Side-chain replacements in a minibinder against a Bacillaceae recombinase family protein

The binder covered a largely helical surface of the target, a recombinase family protein from Bacillaceae. Leucines and isoleucines from the helices and a neighboring strand formed a hydrophobic patch there, edged by charged residues.

Target sequence: MFRQLKLAVGYIRTASLETDVENIVRLKQERISRYCTTRSILIEEIIVDRGSSGLSPLVMRIGGGMLIDYIMKGETDCIVVHHLFELSRDIEELHCLLKIFKEKGITLIDLSILDSEKML

Starting binder, 76 residues: YNELKDKLNDIAIKLISEFMTTDLSGMTDDELAEDFISRFYDRLDESDIDPKSPEAKEMFERAFRIFWDLFIGDNQ

Folding the sequences together gives this model.
């Protein structure tokens, strides 16, 4: 009996001038990995944009451009973030992105929401 | 930079994310809309934001249209 594995791309953006950036990145990578492992989701890549503004367009970020390539080429089933605002703080950009996810059948996972639910 | 608009934007984004991440099966369109409205105004109250302010009304209209398009999709 075969199980189809979902493929995921993780995306992390840290704020500009964040202190202890590498520890924060490592903890976020570990959390994404734990989520995917417990759900039999294969991580293709965890993309990191360090010291980047959530108000800059996603396509203009080095990692953001890589993420968009995965999306447009249909190379991932799932995008995992800690907070939706790591993708963008521009609600109009988020609207466009989320419509594309829906059209391409890409599941968005916001770990901050899942972690909040466990505390109930 | 407008601190009130930033707070409202964060409220809207977080609320959209909650609906993206939550199992919505079993909810009617009316129940979904009522839940969004209730949560939006609860968060305004938690943040001490005047719900009658122009900024709050503008953000609600924008956020609710986005919510409707994403989760209900009235394609009449």
């Amino acid at each position: 009996m075969f199980r189809q594995l979902k493929l995921a791309v993780g995306y992390i953006r840290t704020a500009s001038l964040e202190t202890d950036v590498e520890n924060i990145v490592r903890l976020k990578q570990e959390r994404i990995s734990r989520y995917c492992t417990t759900r039999s989701i294969l991580i293709e890549e965890i993309i990191v944009d360090r010291g980047s503004s959530g108000l800059s367009p996603l396509v203009m970020r080095i990692g953001g451009g890589m993420l968009i390539d995965y999306i447009m080429k249909g190379e991932t089933d799932c995008i995992v973030v800690h907070h939706l605002f790591e993708l963008s703080r521009d609600i109009e950009e988020l609207h466009c992105l989320l419509k594309i996810f829906k059209e391409k059948g890409i599941t968005l996972i916001d770990l901050s929401i899942l972690d909040s639910e466990k505390m109930l | 930079y407008n601190e009130l608009k930033d707070k409202l934007n964060d409220i809207a984004i977080k609320l959209i994310s909650e609906f993206m991440t939550t199992d919505l099966s079993g909810m009617t369109d009316d129940e979904l809309a009522e839940d969004f409205i209730s949560r939006f105004y609860d968060r305004l109250d938690e943040s001490d934001i005047d719900p009658k302010s122009p900024e709050a009304k503008e953000m609600f209209e924008r956020a609710f249209r986005i919510f409707w398009d994403l989760f209900i999709g009235d394609n009449q």

The binder's first helix laid I13, I16, S17, M20 and T21 along the patch, while its third presented R62, I66, D69 and L70 to the target helix that includes E92 and K102. All structures and outcomes here were computed, so every statement about binding is a prediction rather than a measurement. Each variant was made from, and compared with, the best design so far, called the parent.

E18→K/M20→L/L70→P was predicted to be strongly deleterious. In the parent, E18 lay against target I113, M20 against L98 and L108, and L70 against H95, L98 and K99, with a backbone hydrogen bond to K102. The variant could not be placed reliably on the target. Proline disrupts helices and was a plausible cause, but the replacements were not separated.

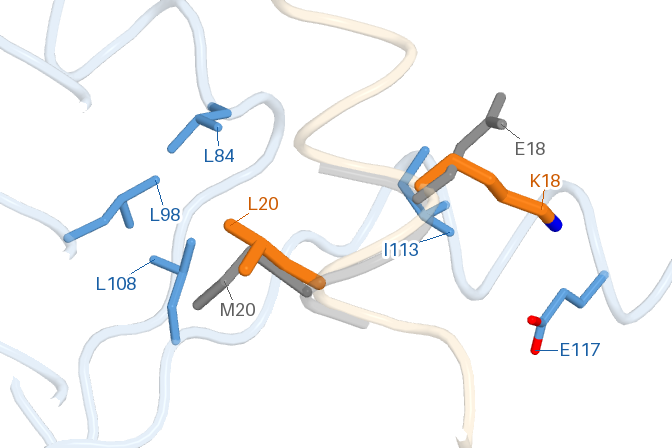
M20→L and E18→K overlaid on the parent's pose near target L98, L108 and I113, with old side chains gray, new ones orange and target residues blue. In every panel, a dashed line is a polar contact in that particular model; the text counts only contacts that most of the models share.

I13→T/L70→R was also expected to hurt badly. Again the model found no trustworthy binding position. Binder I13 had sat among target L84, R89, I91 and L94, so both replacements put polar groups where hydrophobic side chains had rested. Arginine may also have been unwelcome beside target K99 and K102.

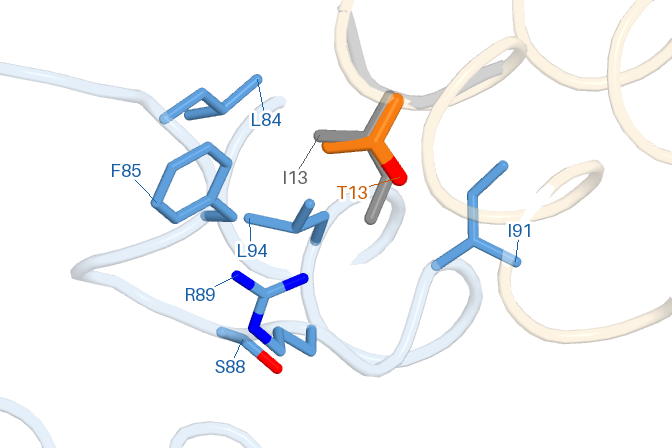
I13→T overlaid on the parent's pose, among target L84, R89, I91 and L94.

For A12→M/I13→F/S17→G, the predicted effect was strongly negative. M12 made fuller contact with target I91, and F13 added F85 to the isoleucine's partners. G17, however, only grazed L84 and I113 and gave up the serine's hydrogen bond to D110, while binder D10 lost its salt bridge to target R89. Crowding by the ring or a gap left by glycine could each have outweighed the new contacts.

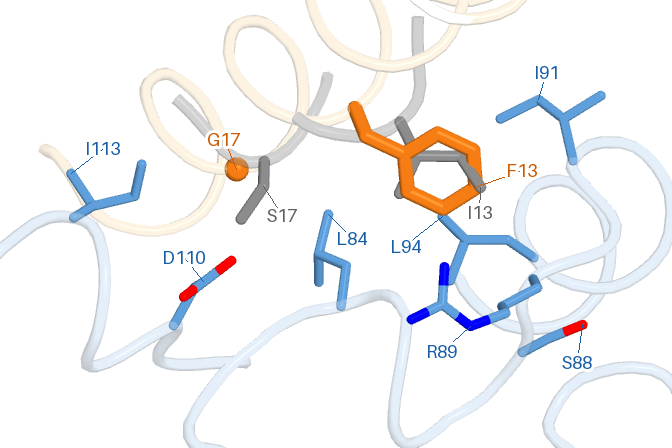
I13→F and S17→G beside target L84, I91, L94, D110 and I113.

N9→D/R62→K was predicted to destabilize the complex severely. Binder N9 had hydrogen-bonded to the backbone of target R89, and R62 had formed a salt bridge with E92. Both interactions disappeared. Aspartate lacks asparagine's amide donor, and lysine, although still positive, has less reach than arginine and no broad guanidinium group to pair with a carboxylate.

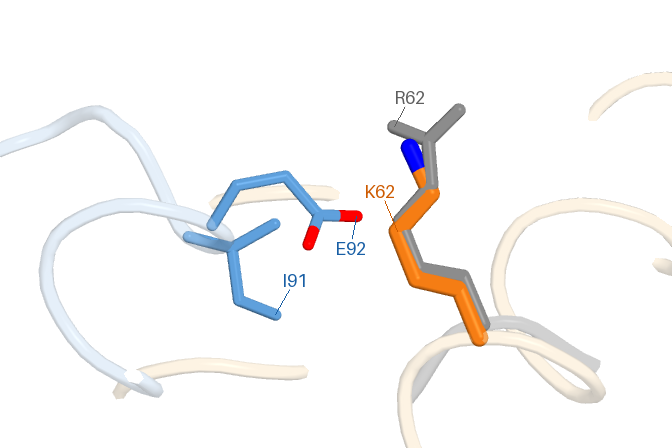
R62→K near target I91 and E92.

R62→A on its own was predicted to be highly deleterious. Alanine made no lasting contact with the target, and the bridge to E92 was gone. As a single replacement, it gave direct evidence that this arginine mattered, most likely through that charge pair.

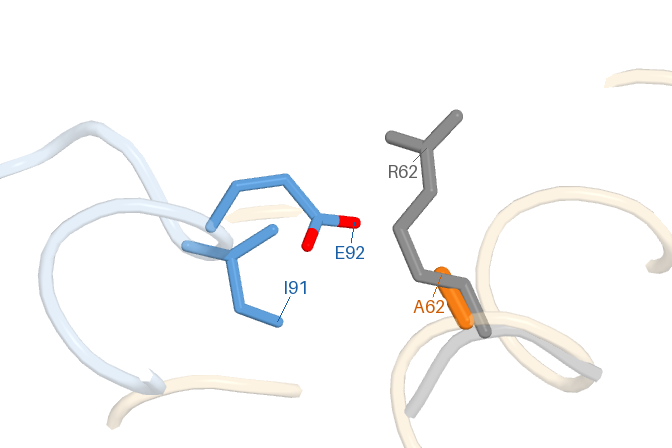
R62→A near target I91 and E92.

N9→L/R62→Y/D69→R was expected to hurt greatly. The binder adopted a different pose, with L9 against target C96 and K99, Y62 against E93 and C96, and R69 near V59 and G65, bridging to the target's own D69. The original polar links to R89, E92, H95 and K99 had been removed together, which suggested that they helped set the binder's orientation.

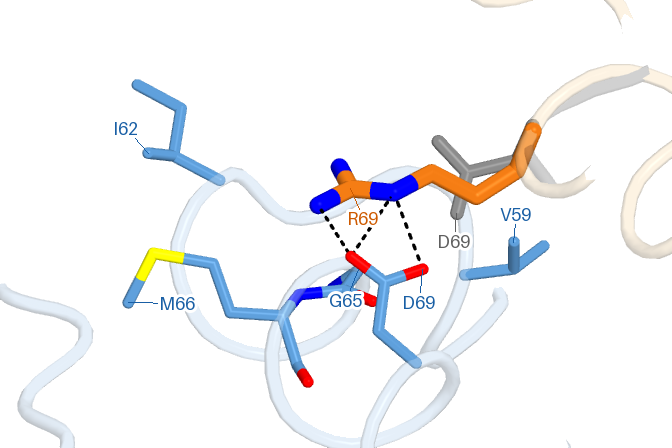
Binder D69→R near target V59, G65 and D69, with the parent overlaid on the variant's pose.

The predicted effect of A12→I was negative, though less severe. Isoleucine pressed against target I91, which alanine had only brushed, but binder I16 moved from I91 to L84. The added bulk seemed to displace a neighbor's contact instead of filling empty space.

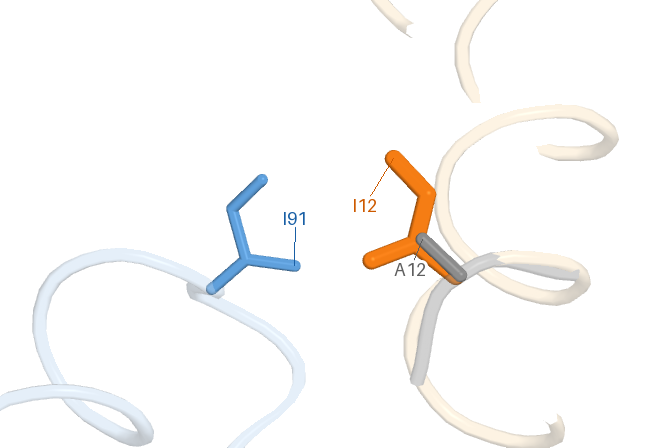
A12→I beside target I91.

D35→S/D74→P was predicted to be beneficial, and the variant became the parent. Neither aspartate had made steady contact with the target. S35, in the second helix, now just reached the target's terminal L120, while P74, in a loop, stayed clear. Binder T22 and R39 also came to rest against L120. Removing negative charge may have eased the approach of the target's tail, but neither replacement could be credited alone.

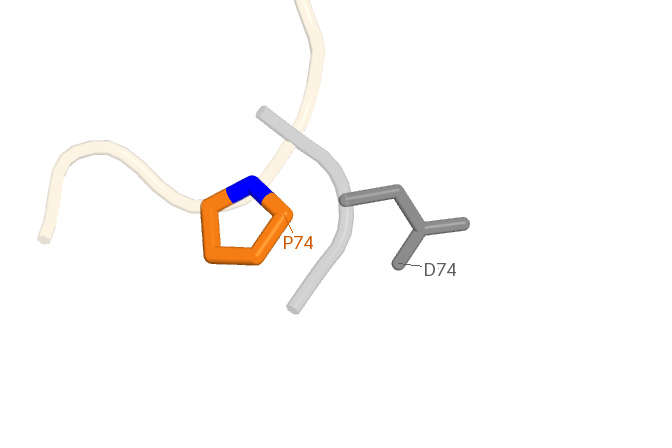
D74→P, with the parent overlaid on the variant's pose and no target residue close enough to draw.

T22→S was predicted to be neutral and was not kept. Serine preserved this loop position's contact with target L120 and added a hydrogen bond to its backbone, while binder S17 fitted less closely against D110. A new hydrogen bond may bring little when it merely replaces one to water.

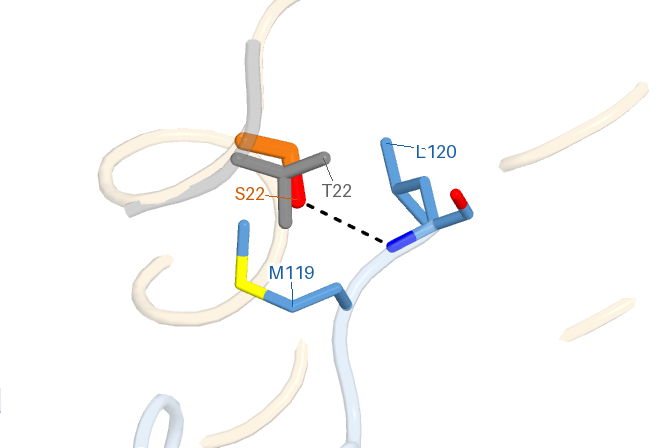
T22→S beside target M119 and L120.

S17→Y/I66→L was predicted to destabilize the complex greatly. The pose shifted, and Y17 engaged target H83 and F85 instead of L84, D110 and I113. L66 kept H95 but lost I91. Binder I13, I16 and E18 also lost hydrophobic contacts, although others formed nearby. Tyrosine was probably too large for the serine's site, though the change at 66 may have contributed.

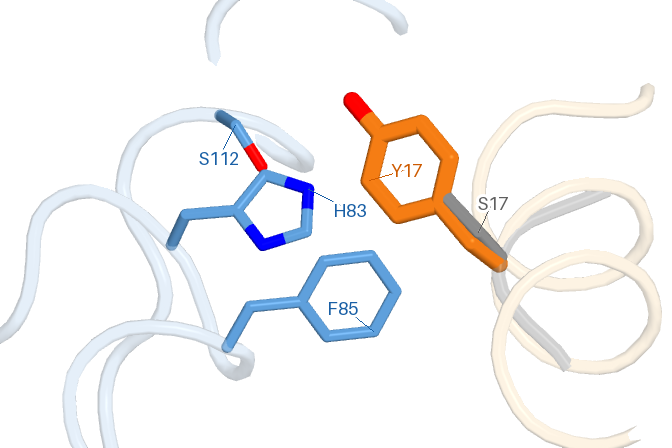
S17→Y near target H83, F85 and S112, with the parent overlaid on the variant's pose.

L70→Y was expected to hurt substantially. Tyrosine retained target L98 and the backbone hydrogen bond to K102 but lost H95 and K99. The disturbance spread to the first helix, where I16 left target I91 and T21 left L114, while D10 and K14 met F85. A long, flat ring apparently could not sit as leucine had without moving the binder.

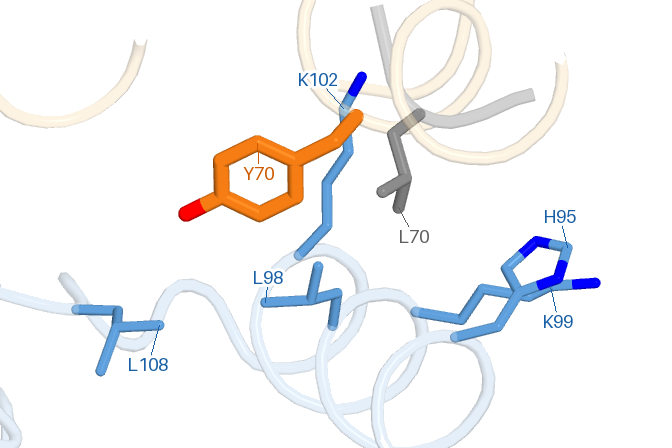
L70→Y among target H95, L98, K99 and K102.

R39→Y was expected to make little difference, and the parent stayed. Arginine had lain against target L120, whereas tyrosine made no persistent contact, and binder S17 again eased away from D110. In this parent, the contact from position 39 appeared dispensable.

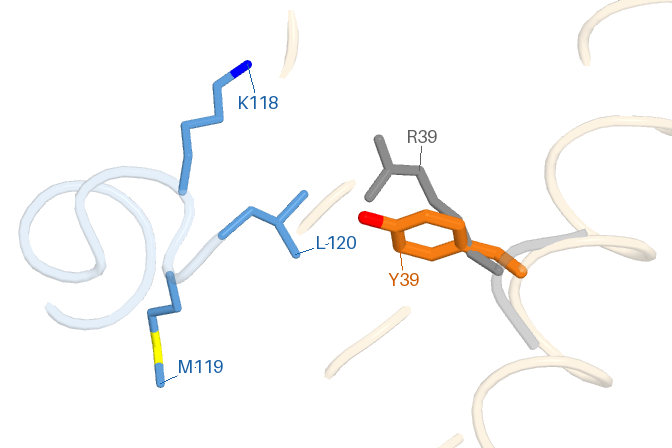
R39→Y near target K118, M119 and L120.

With E18→I/T21→R, the predicted effect was large and negative. I18 met target E117 instead of I113. R21 kept I113 but lost L114, and binder L70 lost K99. A long, charged side chain may have suited the threonine's hydrophobic surroundings poorly, although this pair alone could not assign the blame.

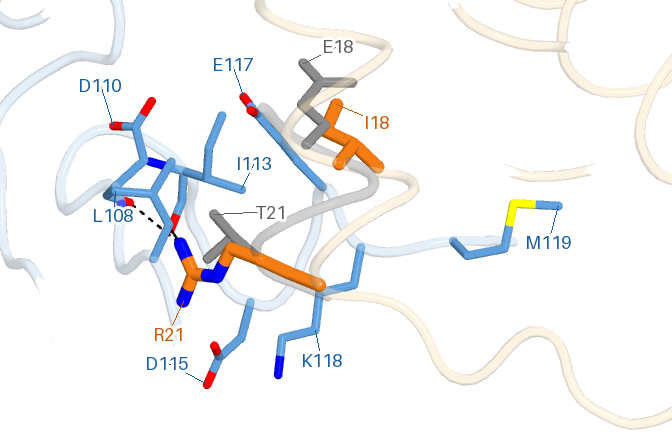
T21→R and E18→I near target L108, D110, I113 and E117.

N75→G was predicted to be neutral and was set aside. The loop asparagine had only skimmed target K102, so little was lost when glycine made no contact.

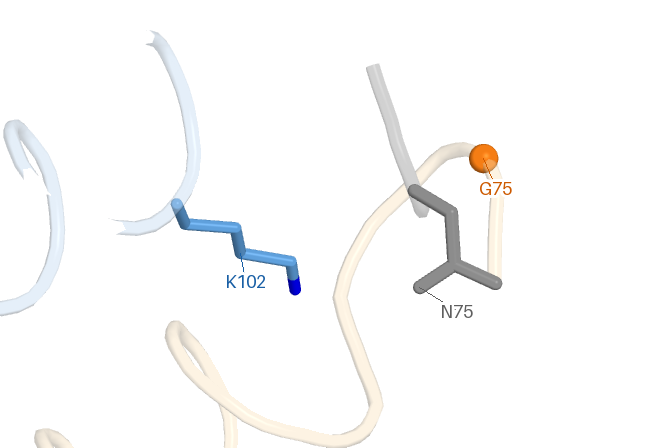
N75→G near target K102.

K14→T/T21→I was predicted to be very deleterious. T14 retained only a trace of the lysine's contact with target I113. I21, like R21 before it, held I113 but lost L114, and binder L70 again lost K99. The repeated pattern suggested that position 21 needed threonine's small size or its hydroxyl, though neither replacement there was made alone.

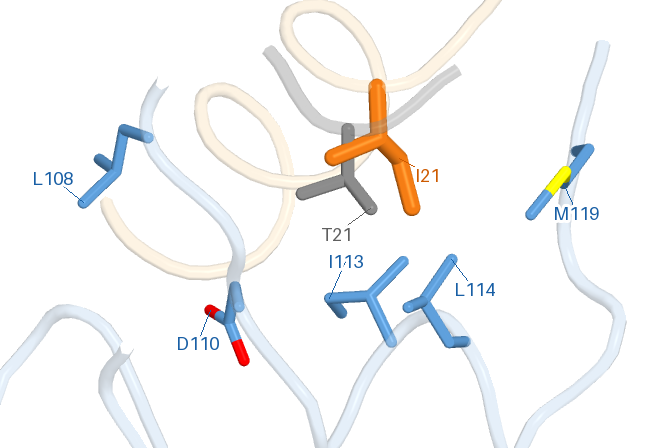
T21→I among target L108, D110, I113 and L114.

I13→V was predicted to destabilize the complex markedly. Valine still touched target L84, I91 and L94, and exchanged R89 for F85. Farther away, binder T22 and R39 both lost L120. The local contacts hardly explained so large an effect, but removing one carbon may have changed how the whole helix was seated.

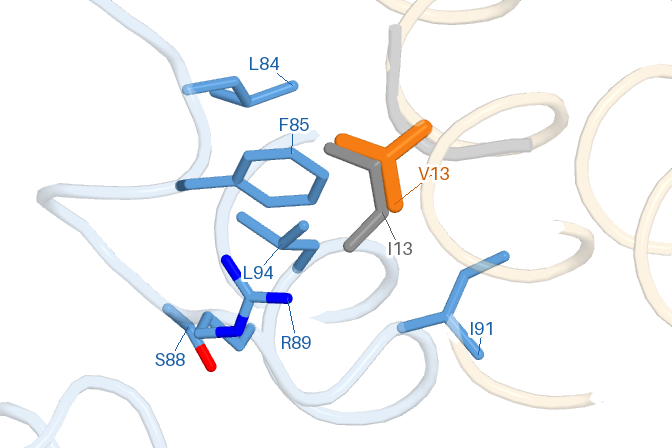
I13→V among target L84, F85, R89, I91 and L94.

S17→A/E18→I/L24→T was expected to help, and it became the new parent. A17 lost the hydrogen bond to target D110 but stayed against L84, D110 and I113, while binder T21 gained a hydrogen bond to the D110 backbone. I18 lay against both I113 and L120, and T24, like the leucine before it, scarcely reached L120. Alanine is small and favors helices, and isoleucine offered a nonpolar face, but their shares could not be separated. The presence of E18→I here did point toward T21→R as the problem in their earlier pairing.

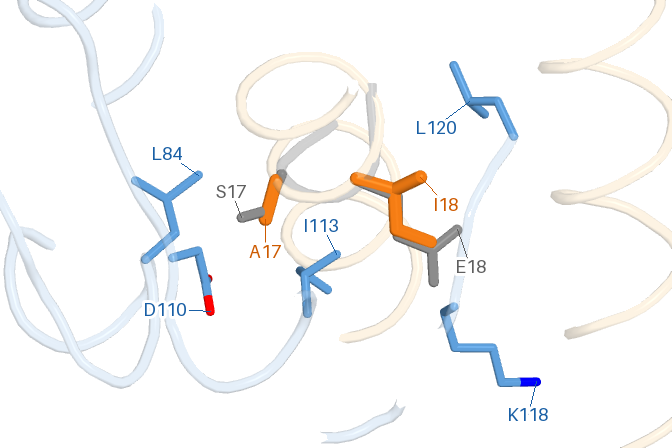
S17→A and E18→I beside target L84, D110, I113 and L120.

L70→Y, made in this new parent, was again predicted to be strongly deleterious. Tyrosine kept target L98 and K102 but once more lost H95 and K99. Binder I16 left I91, D69 drew back from H95, and R39 lost a hydrogen bond to the backbone of M119. The similar response in both backgrounds argued that the site itself preferred leucine.

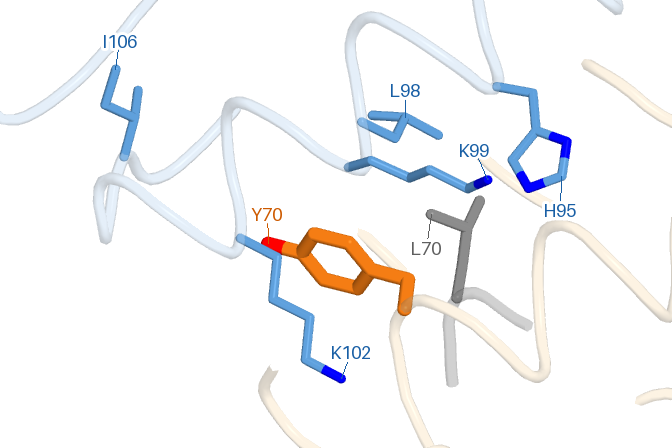
L70→Y among target H95, L98, K99, K102 and I106.

T22→L was predicted to stabilize the complex and was carried forward. Where threonine had reached only target L120, leucine also contacted I113 and M119. Binder I18 gained E117, T24 settled against L120, and R39 formed a salt bridge with E117, although I13 lost I91. Set beside the neutral serine, this suggested that position 22 gained more from hydrophobic surface than from a hydrogen bond.

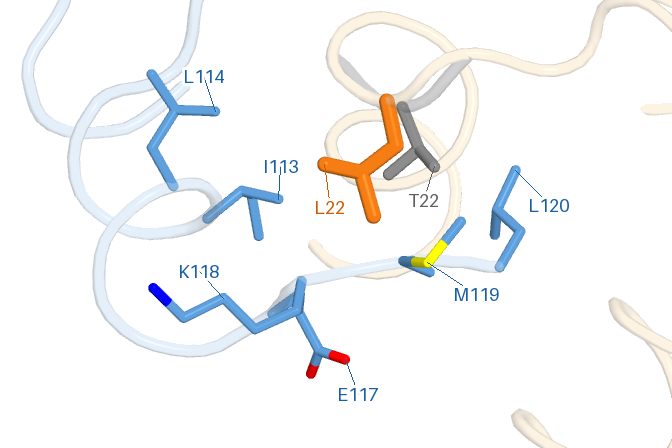
T22→L beside target I113, E117, M119 and L120.

That variant was the best design overall. It carried S17→A/E18→I/T22→L/L24→T/D35→S/D74→P and was predicted to bind far better than the starting design, with a confidently modeled interface.

Final binder: YNELKDKLNDIAIKLIAIFMTLDTSGMTDDELAESFISRFYDRLDESDIDPKSPEAKEMFERAFRIFWDLFIGPNQ

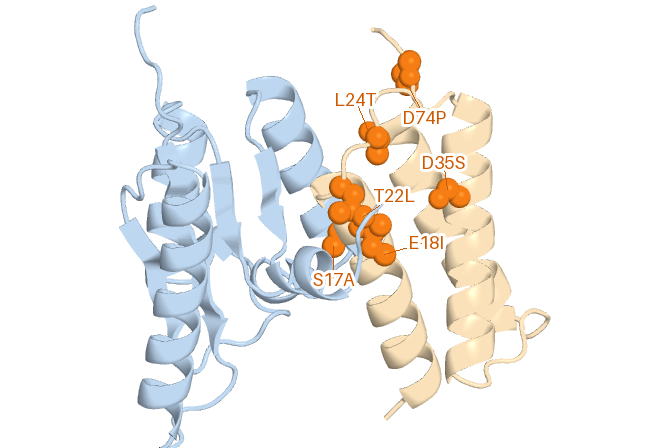
The final complex, with the target pale blue, the binder pale orange and side chains that differ from the start shown as orange spheres.

The predictions favored a binder that fitted the central hydrophobic patch closely: isoleucine at 13 against target L84, F85 and L94, supported by I16 and M20, and leucine at 70 against H95, L98 and K99. Small side chains were preferred beside target D110 and I113, with alanine at 17 and threonine at 21. At the rim, the clearest preference was for arginine at 62 facing target E92. Binder N9 and D10 at target R89, and binder D69 at H95 and K99, also persisted, though none was tested alone.

The predicted gains accompanied fuller coverage of the target's tail, with hydrophobic side chains at 18 and 22 gathering I113, M119 and L120, and binder R39 and R43 pairing with E117. The predictions argued against extra bulk at 12, valine at 13, tyrosine at 70 and loss of the arginine at 62. Less directly, they discouraged polar or aromatic residues at 13, glycine or tyrosine at 17, larger residues at 21, and proline or arginine at 70.